# Nanobody recognition of an ArsR-type domain

The target was an HTH arsR-type domain-containing protein from Entotheonella.

Target sequence: MKPIVDLIETETLPRYSDAFKALGHPARLQIFFFLVTKGAEGGNVSEIKAHVGIPDSTLSHHLETLRHAQLLHSDKQQQWIYYRVNVEMTNDLVRLLTACC

Starting nanobody, numbered sequentially along the chain: QVQLQESGGGLVQAGGSLRLSCAASGSISRIVNIGWYRQAPGKEREFVAGIFLGHLPLYADSVKGRFTISRDNDTVYLQMNSLKPEDTAVYYCAADVPPEGSRYDLKRYWGQGTQVTVSS

A model of the two together, with the target as the first chain:
């Protein structure tokens, strides 16, 4: 486990802060953990909407917020966009939160 | 590559128990996610339980409190208790592994599946 001082370097702290801010919303937490269970396959907007049950207009905003905070990656396949969890960023956040233990 | 071999499926009466095993071989140290999905006839494959991001157990709401996932090195187990006829499905093991040299991508590998049948 990395020492806590290495995880809280000046250049990385804003990136982690943005990620926590993005996760600090019930809908975005639901989206994020749904996509965790999708793993490598990821999920398109239709699948996410069916699971989370929020309006399309707000779903697009939530997905972009998560992507901008580097919690999700996205791919285009034809006319569909698929979202997947950024495993590296997610593991960094877990290491940060557990560094004291 | 990762190769996955499921075992432990079978026929059981409602209220009974089964323990599924998923033996992984190949590049197992690089597995990021590994878990169980199921597909009943005429339905889409659905998530059941898995160990994600190297250490995080997650469960579908429909199985919480009845199923327990665990991992022992190269083998993942699904203990299924208080089985219901609705649990009848083919159960598949899946694992996600980053390709060589990839920083952001994962590739998913599937087992062949094992049938679980719960009679009333």
């Amino acid at each position: 486990m990395k020492p806590i001082v290495d995880l809280i370097e000046t250049e990385t702290l804003p990136r982690y802060s943005d990620a926590f801010k993005a996760l600090g919303h019930p809908a975005r937490l639901q989206i994020f953990f749904f996509l965790v269970t999708k793993g490598a396959e990821g999920g398109n907007v239709s699948e996410i909407k069916a699971h989370v049950g929020i309006p399309d207009s707000t779903l697009s905003h939530h997905l972009e917020t998560l992507r901008h905070a580097q919690l999700l990656h996205s791919d285009k396949q034809q006319q569909w966009i698929y979202y997947r969890v950024n495993v590296e960023m997610t593991n960094d956040l877990v290491r940060l939160l557990t560094a004291c233990c | 590559q990762v190769q996955l071999q499921e075992s432990g499926g079978g026929l059981v009466q409602a209220g009974g128990s089964l323990r599924l095993s998923c033996a992984a071989s190949g590049s197992i140290s690089r597995i990021v996610n590994i878990g169980w999905y199921r597909q009943a006839p005429g339905k889409e494959r659905e998530f059941v339980a898995g160990i994600f991001l190297g250490h995080l157990p997650l469960y579908a709401d429909s199985v919480k409190g009845r199923f327990t996932i665990s991992r022992d090195n190269d083998t993942v187990y699904l203990q299924m208790n208080s089985l219901k006829p609705e649990d009848t499905a083919v159960y598949y093991c899946a694992a996600d592994v980053p390709p060589e040299g990839s920083r952001y991508d994962l590739k998913r590998y599937w087992g062949q599946g094992t049938q679980v049948t719960v009679s009333s």

Nothing was measured in a lab: every structure was computed, and every effect was judged from the predicted interface.

## CDR3 and the target's G39–E41 loop

The first mutant combined D96E and R108Y in the binder's CDR3, and its predicted binding was much weaker than that of the starting design. D96 had rested against target G39 and A40 and hydrogen-bonded to the A40 backbone, while R108 lay against target E41. The mutant could not be placed reliably on the target. Either lengthening the acid or removing a positive charge beside E41 could have been responsible.

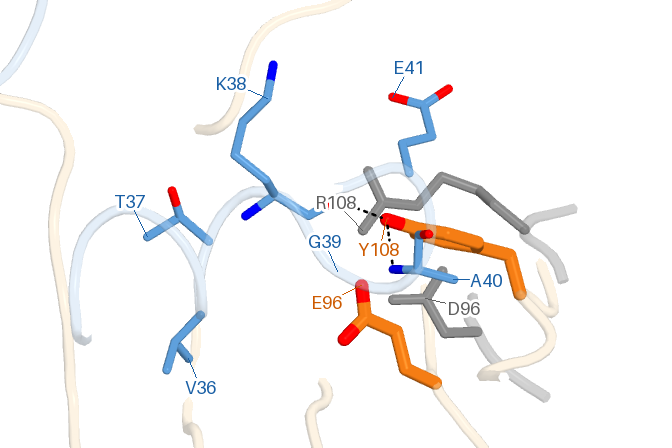
D96E and R108Y near target residues V36 to E41, with old side chains in gray, new ones in orange and the target's residues in blue. The close-ups each come from a single predicted structure, whose polar contacts are dashed; only those that persist from model to model count as bonds in the text.

L106I, also in CDR3, was predicted to be very harmful. Leucine had touched target A40, but with isoleucine no dependable complex emerged. The two are equal in size and similarly hydrophobic, so the likely problem was shape: isoleucine branches right next to the backbone.

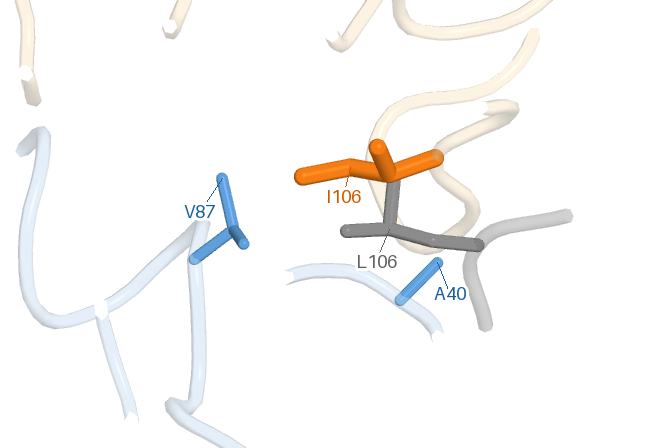
L106I with target A40 and V87.

The CDR3 substitution P99I was predicted to be helpful, and this mutant became the running best. Neither residue kept up any contact with the target, so direct packing did not explain the gain. Proline restricts the backbone, and replacing it may have let the loop settle differently.

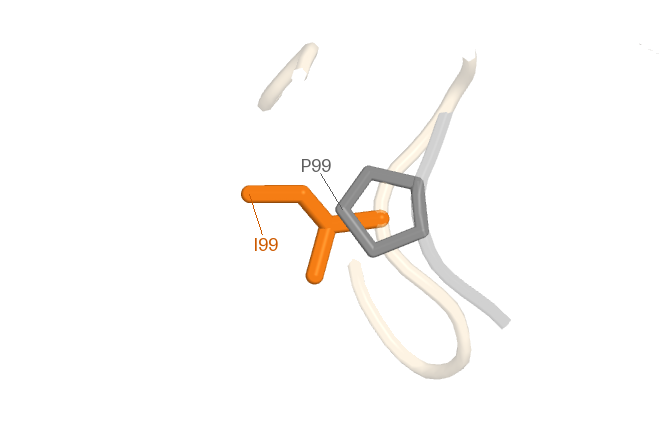
P99I, with no target residue close enough to be drawn.

## The surface from target F33 to E41

With F52V in CDR2 and R108L in CDR3, the binder was expected to be much weaker than the running best. F52 had covered target V36 and T37, and R108 had formed a salt bridge with target E41. The model could no longer settle on a binding mode. Valine offers less surface than an aromatic ring and leucine cannot pair with an acid, so both substitutions were suspect.

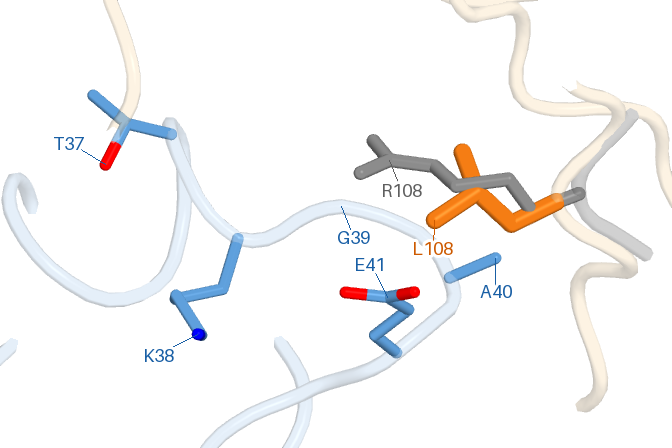
R108L overlaid on the earlier design's pose, with target T37 to E41.

Predicted binding also fell steeply for the CDR2 pair L56R and L58K. The binder's leucines had lain against target F33 and V36, respectively, and the mutant had no well-defined position on the target. Two charged side chains were probably poor partners for this hydrophobic patch, although their effects could not be separated.

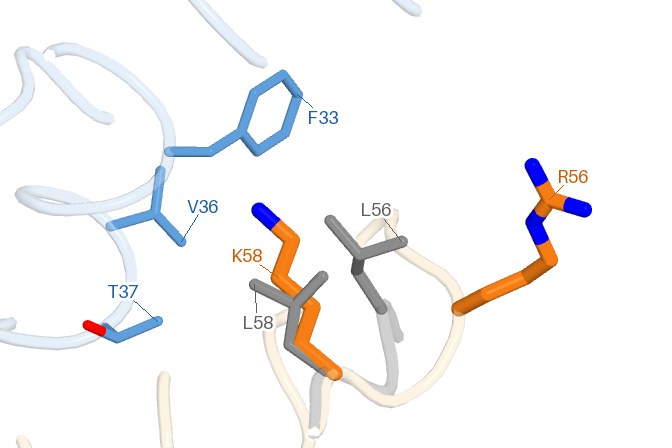
L56R and L58K overlaid on the earlier design's pose, with target F33, V36 and T37.

L56I alone was predicted to be harmful, though less severely. Where leucine had met the ring of target F33, isoleucine left the arrangement of the complex uncertain. Hydrophobicity was apparently not enough here, and the leucine's shape seemed to matter too.

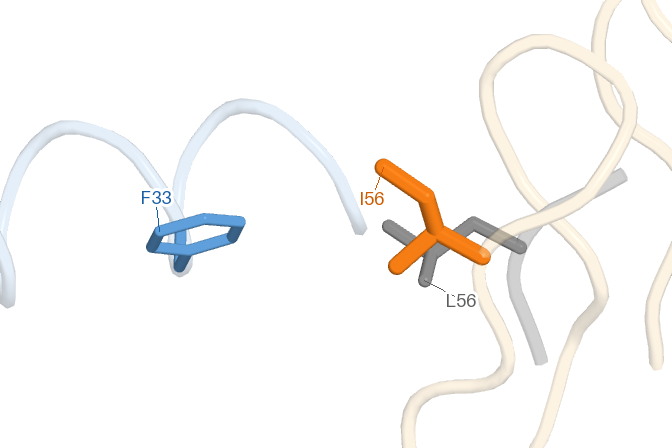
L56I with target F33.

A mutant carrying D96Y and D105S in CDR3 was expected to be a far weaker binder, and it yielded no trustworthy complex. D96 had held the backbone of target A40, whereas D105 only grazed target H73. That made the bulky tyrosine the likelier cause, without clearing the serine.

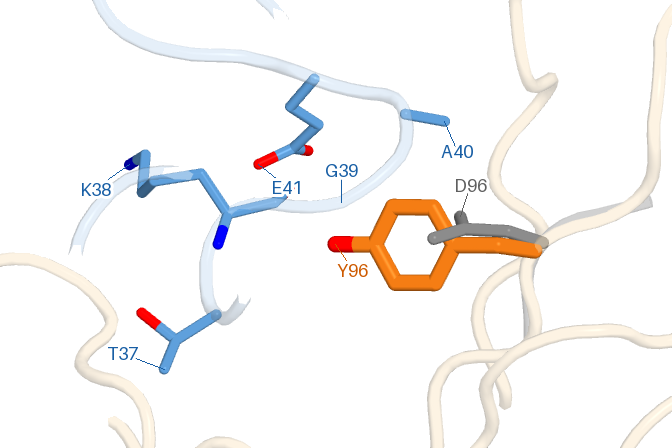
D96Y overlaid on the earlier design's pose, with target T37 to E41.

L58F in CDR2 gave weaker predicted binding. The leucine had sat against target V36, and with phenylalanine the binder's placement became unreliable. A larger, flat ring may have fitted poorly where a branched aliphatic chain had served.

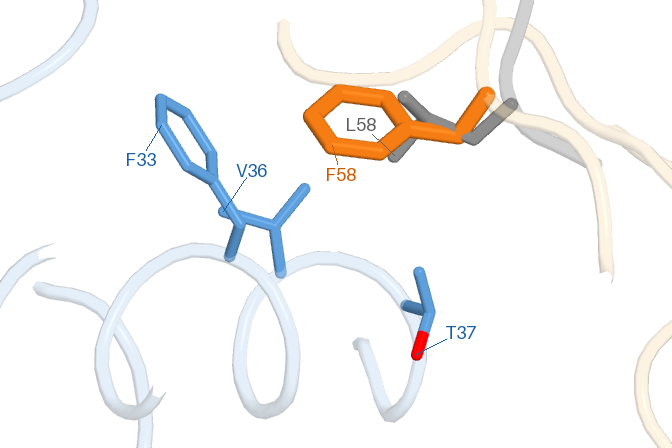
L58F with target F33, V36 and T37.

The single substitution D96P was predicted to be very harmful. The aspartate's contacts with target G39 and A40 gave way to a complex that could not be modelled with confidence. Proline lacks both a carboxylate and a backbone NH, and it may also have distorted the base of CDR3. This mutant showed that position 96 was sensitive in its own right.

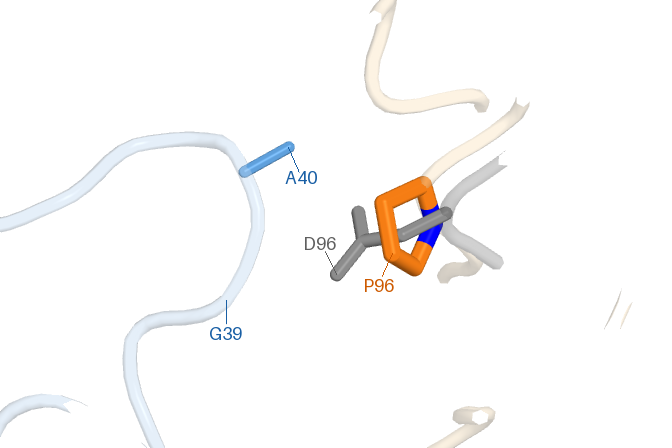
D96P overlaid on the earlier design's pose, with target G39 and A40.

## Around target V87 and the neighboring loop

L53F in CDR2, together with P98I in CDR3, strengthened predicted binding, and both entered the running best. L53 had touched only target V87 in the preceding design, whereas F53 reached V36, V87 and T90. Binder position 98 made no lasting contact before or after.

The rest of CDR3 adjusted as well. Y104 left target H73 for V87 and E88, L106 gained V87, and D96 stopped packing against A40 while keeping its hydrogen bond. Better coverage of the hydrophobic V87 was a plausible reason for the gain, but neither substitution could be credited alone.

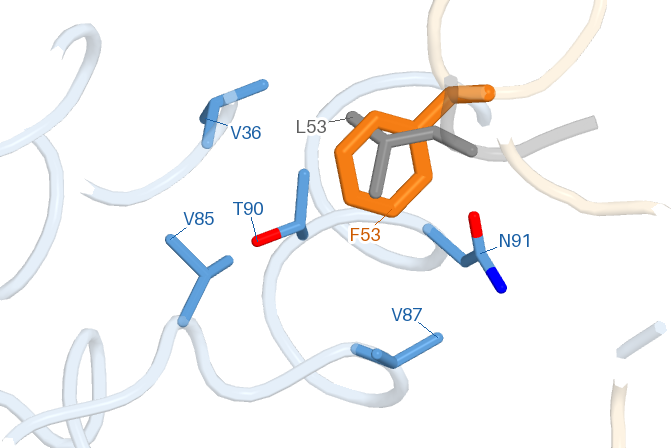
L53F with target V36, V85, V87, T90 and N91.

F52M in CDR2 with D96W in CDR3 made the expected binding far weaker. F52 had still lain over target V36 and T37, and D96 had touched G39 and bonded to the A40 backbone. No convincing pose remained. Tryptophan was probably a poor match for that close polar contact, so the mutant said little about methionine at position 52.

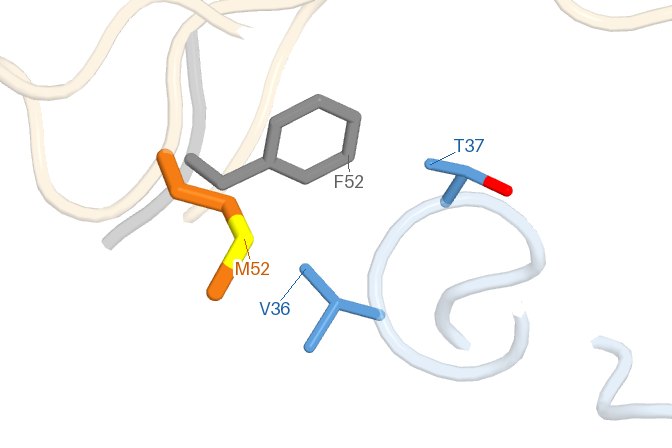
F52M overlaid on the earlier design's pose, with target V36 and T37.

The CDR3 pair L106M and K107Q was predicted to be harmless, but brought no clear gain and was not kept. Methionine preserved the leucine's contacts with target A40 and V87 and added G39, while glutamine, like lysine, merely brushed A40. Elsewhere, binder D96 regained its packing on A40 and Y104 lost V87. Methionine, like leucine, is unbranched next to the backbone, which may explain why it was tolerated where isoleucine was not.

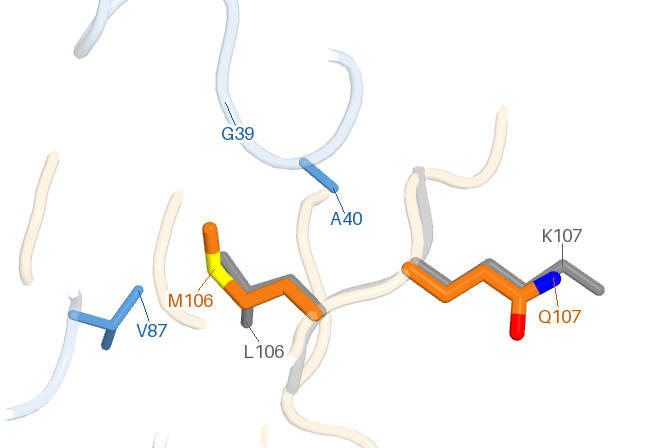
L106M and K107Q with target G39, A40 and V87.

Enlarging the CDR2 ring with F53W was predicted to be very harmful. Tryptophan still touched target V36 and T90 but lost V87, and binder Y104 lost V87 too. The bigger ring seemed to disturb the packing around that valine, suggesting that phenylalanine was near the useful size limit.

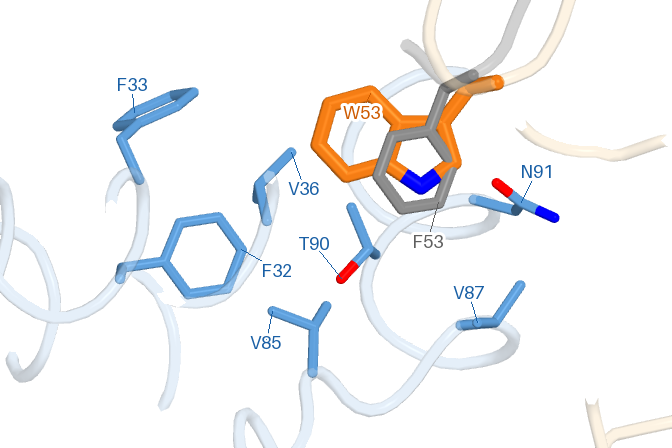
F53W with target F32, F33, V36, V85, V87, T90 and N91.

R108D in CDR3 produced what was expected to be a much weaker binder. The arginine had hydrogen-bonded to the backbone of target T37 and lain against E41, and the mutant could not be positioned with any certainty. Aspartate is short, cannot donate that bond through its side chain and would tend to repel E41. Here, with no second substitution, the loss could be traced to position 108.

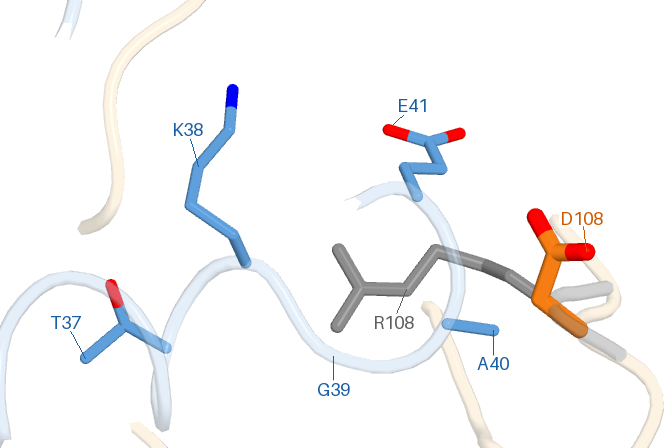
R108D overlaid on the earlier design's pose, with target T37 to E41.

Predicted binding dropped sharply with L58V in CDR2 and L106V in CDR3. L58 had spanned target F33 and V36, and L106 had spanned A40 and V87. The double mutant lacked a reliable binding mode. Shorter side chains may have reached neither pair, and valine shares isoleucine's branching beside the backbone, but the blame could not be divided.

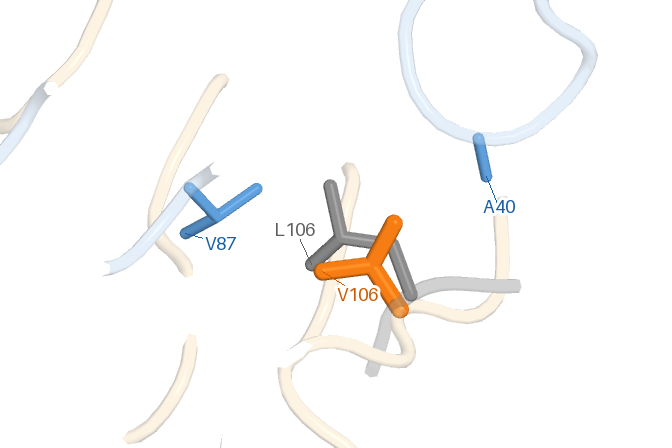
L106V with target A40 and V87.

## The target's E88–T98 helix and the binder's loops

H55R in CDR2 was predicted to be helpful and joined the running best. Histidine had only skimmed target V94, whereas arginine packed against it. Arginine's long aliphatic stem can lie on a hydrophobic side chain while its charged tip stays near water, which may have suited this spot.

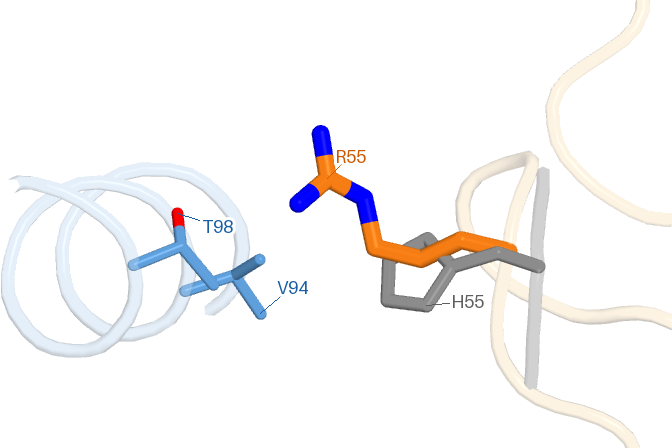
H55R with target V94 and T98.

For Y104F with R108W, both in CDR3, predicted binding was much weaker. Y104 had touched target V87, E88 and N91, while R108 had engaged E41 and the T37 backbone. The resulting complex was too uncertain to read. Given the effect of R108D, losing the arginine could have been enough, so the value of the tyrosine's hydroxyl remained unknown.

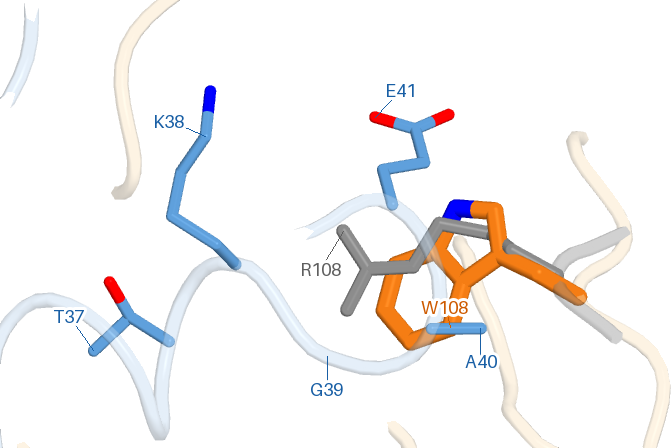
R108W overlaid on the earlier design's pose, with target T37 to E41.

I28T in CDR1 left predicted binding essentially unchanged and was not carried forward. Neither side chain was in regular contact with the target, consistent with a position that could accept a more polar residue at little cost.

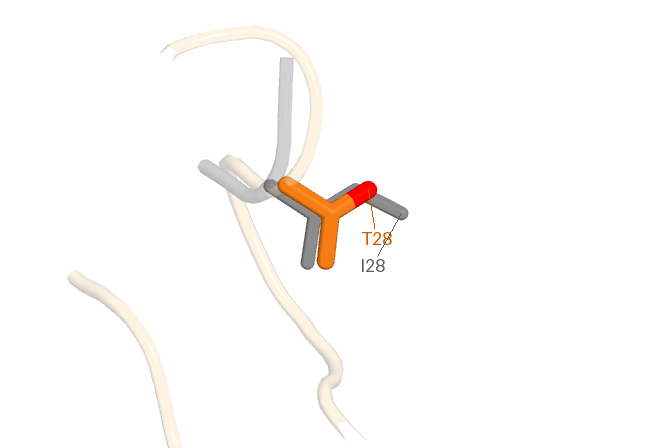
I28T, with no target residue near enough to be drawn.

The CDR2 mutant P57I was expected to be a stronger binder and became the running best. Position 57 stayed out of steady contact with the target, but binder R55 now reached target T98, while F53 let go of V36. The benefit was probably indirect, perhaps a shift in CDR2 once the proline was gone.

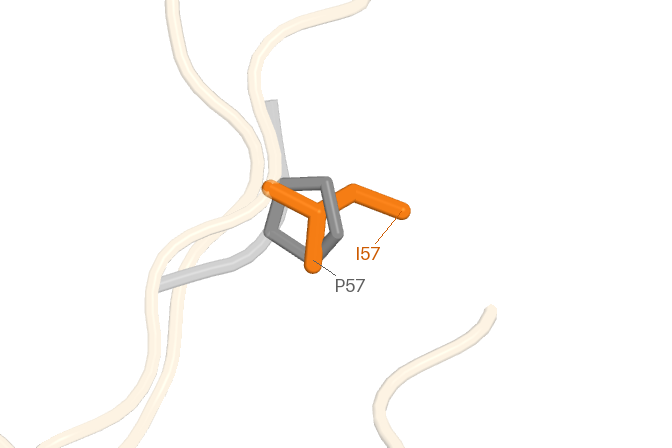
P57I, with no target residue within drawing range.

## The interface as a whole

The best design overall carried L53F, H55R, P57I, P98I and P99I, and its predicted binding was far stronger than that of the starting nanobody.

Final sequence: QVQLQESGGGLVQAGGSLRLSCAASGSISRIVNIGWYRQAPGKEREFVAGIFFGRLILYADSVKGRFTISRDNDTVYLQMNSLKPEDTAVYYCAADVIIEGSRYDLKRYWGQGTQVTVSS

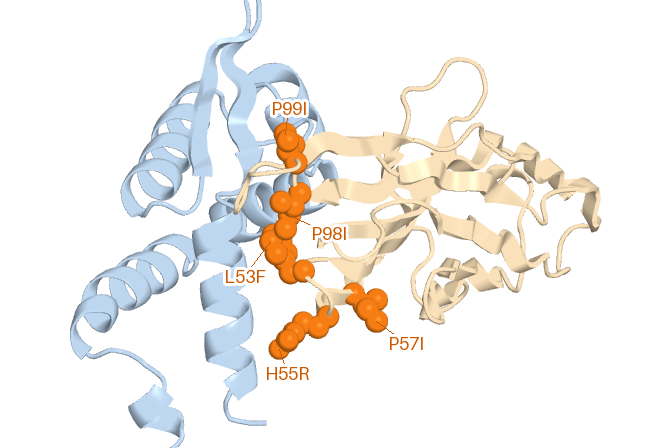
The whole final complex, with the target in pale blue, the binder in pale orange and the side chains that differ from the start as orange spheres.

In this confidently modelled complex, the predictions favored well-fitted hydrophobic side chains against the target's F33–T37 helix. Binder L56 met F33, L58 covered F33 and V36, and F52 covered V36 and T37, although F52 was never changed alone. From the framework, F47 packed against target T37 and Y37 hydrogen-bonded to its backbone.

At the target's G39–E41 loop, the predictions favored polar partners: a short acid at binder position 96, bonded to the A40 backbone, and arginine at 108, reaching E41 and the T37 backbone. Framework W110 added a hydrogen bond to target E41.

Around target V87, the favored binder residues were phenylalanine at 53, which also touched T90 and N91, tyrosine at 104, and leucine at 106, where methionine was tolerated. Farther along, binder R55 lay against target V94 and hydrogen-bonded to T98. Isoleucine was favored over proline at the noncontacting binder positions 57 and 99, and possibly at 98.

The predictions argued against replacing binder D96 or R108, putting tryptophan at 53 or phenylalanine at 58, and using isoleucine at 56 or 106. Less certainly, since they were tried only in pairs, they also disfavored charges facing target F33 and V36 and the shortening of contacting side chains to valine.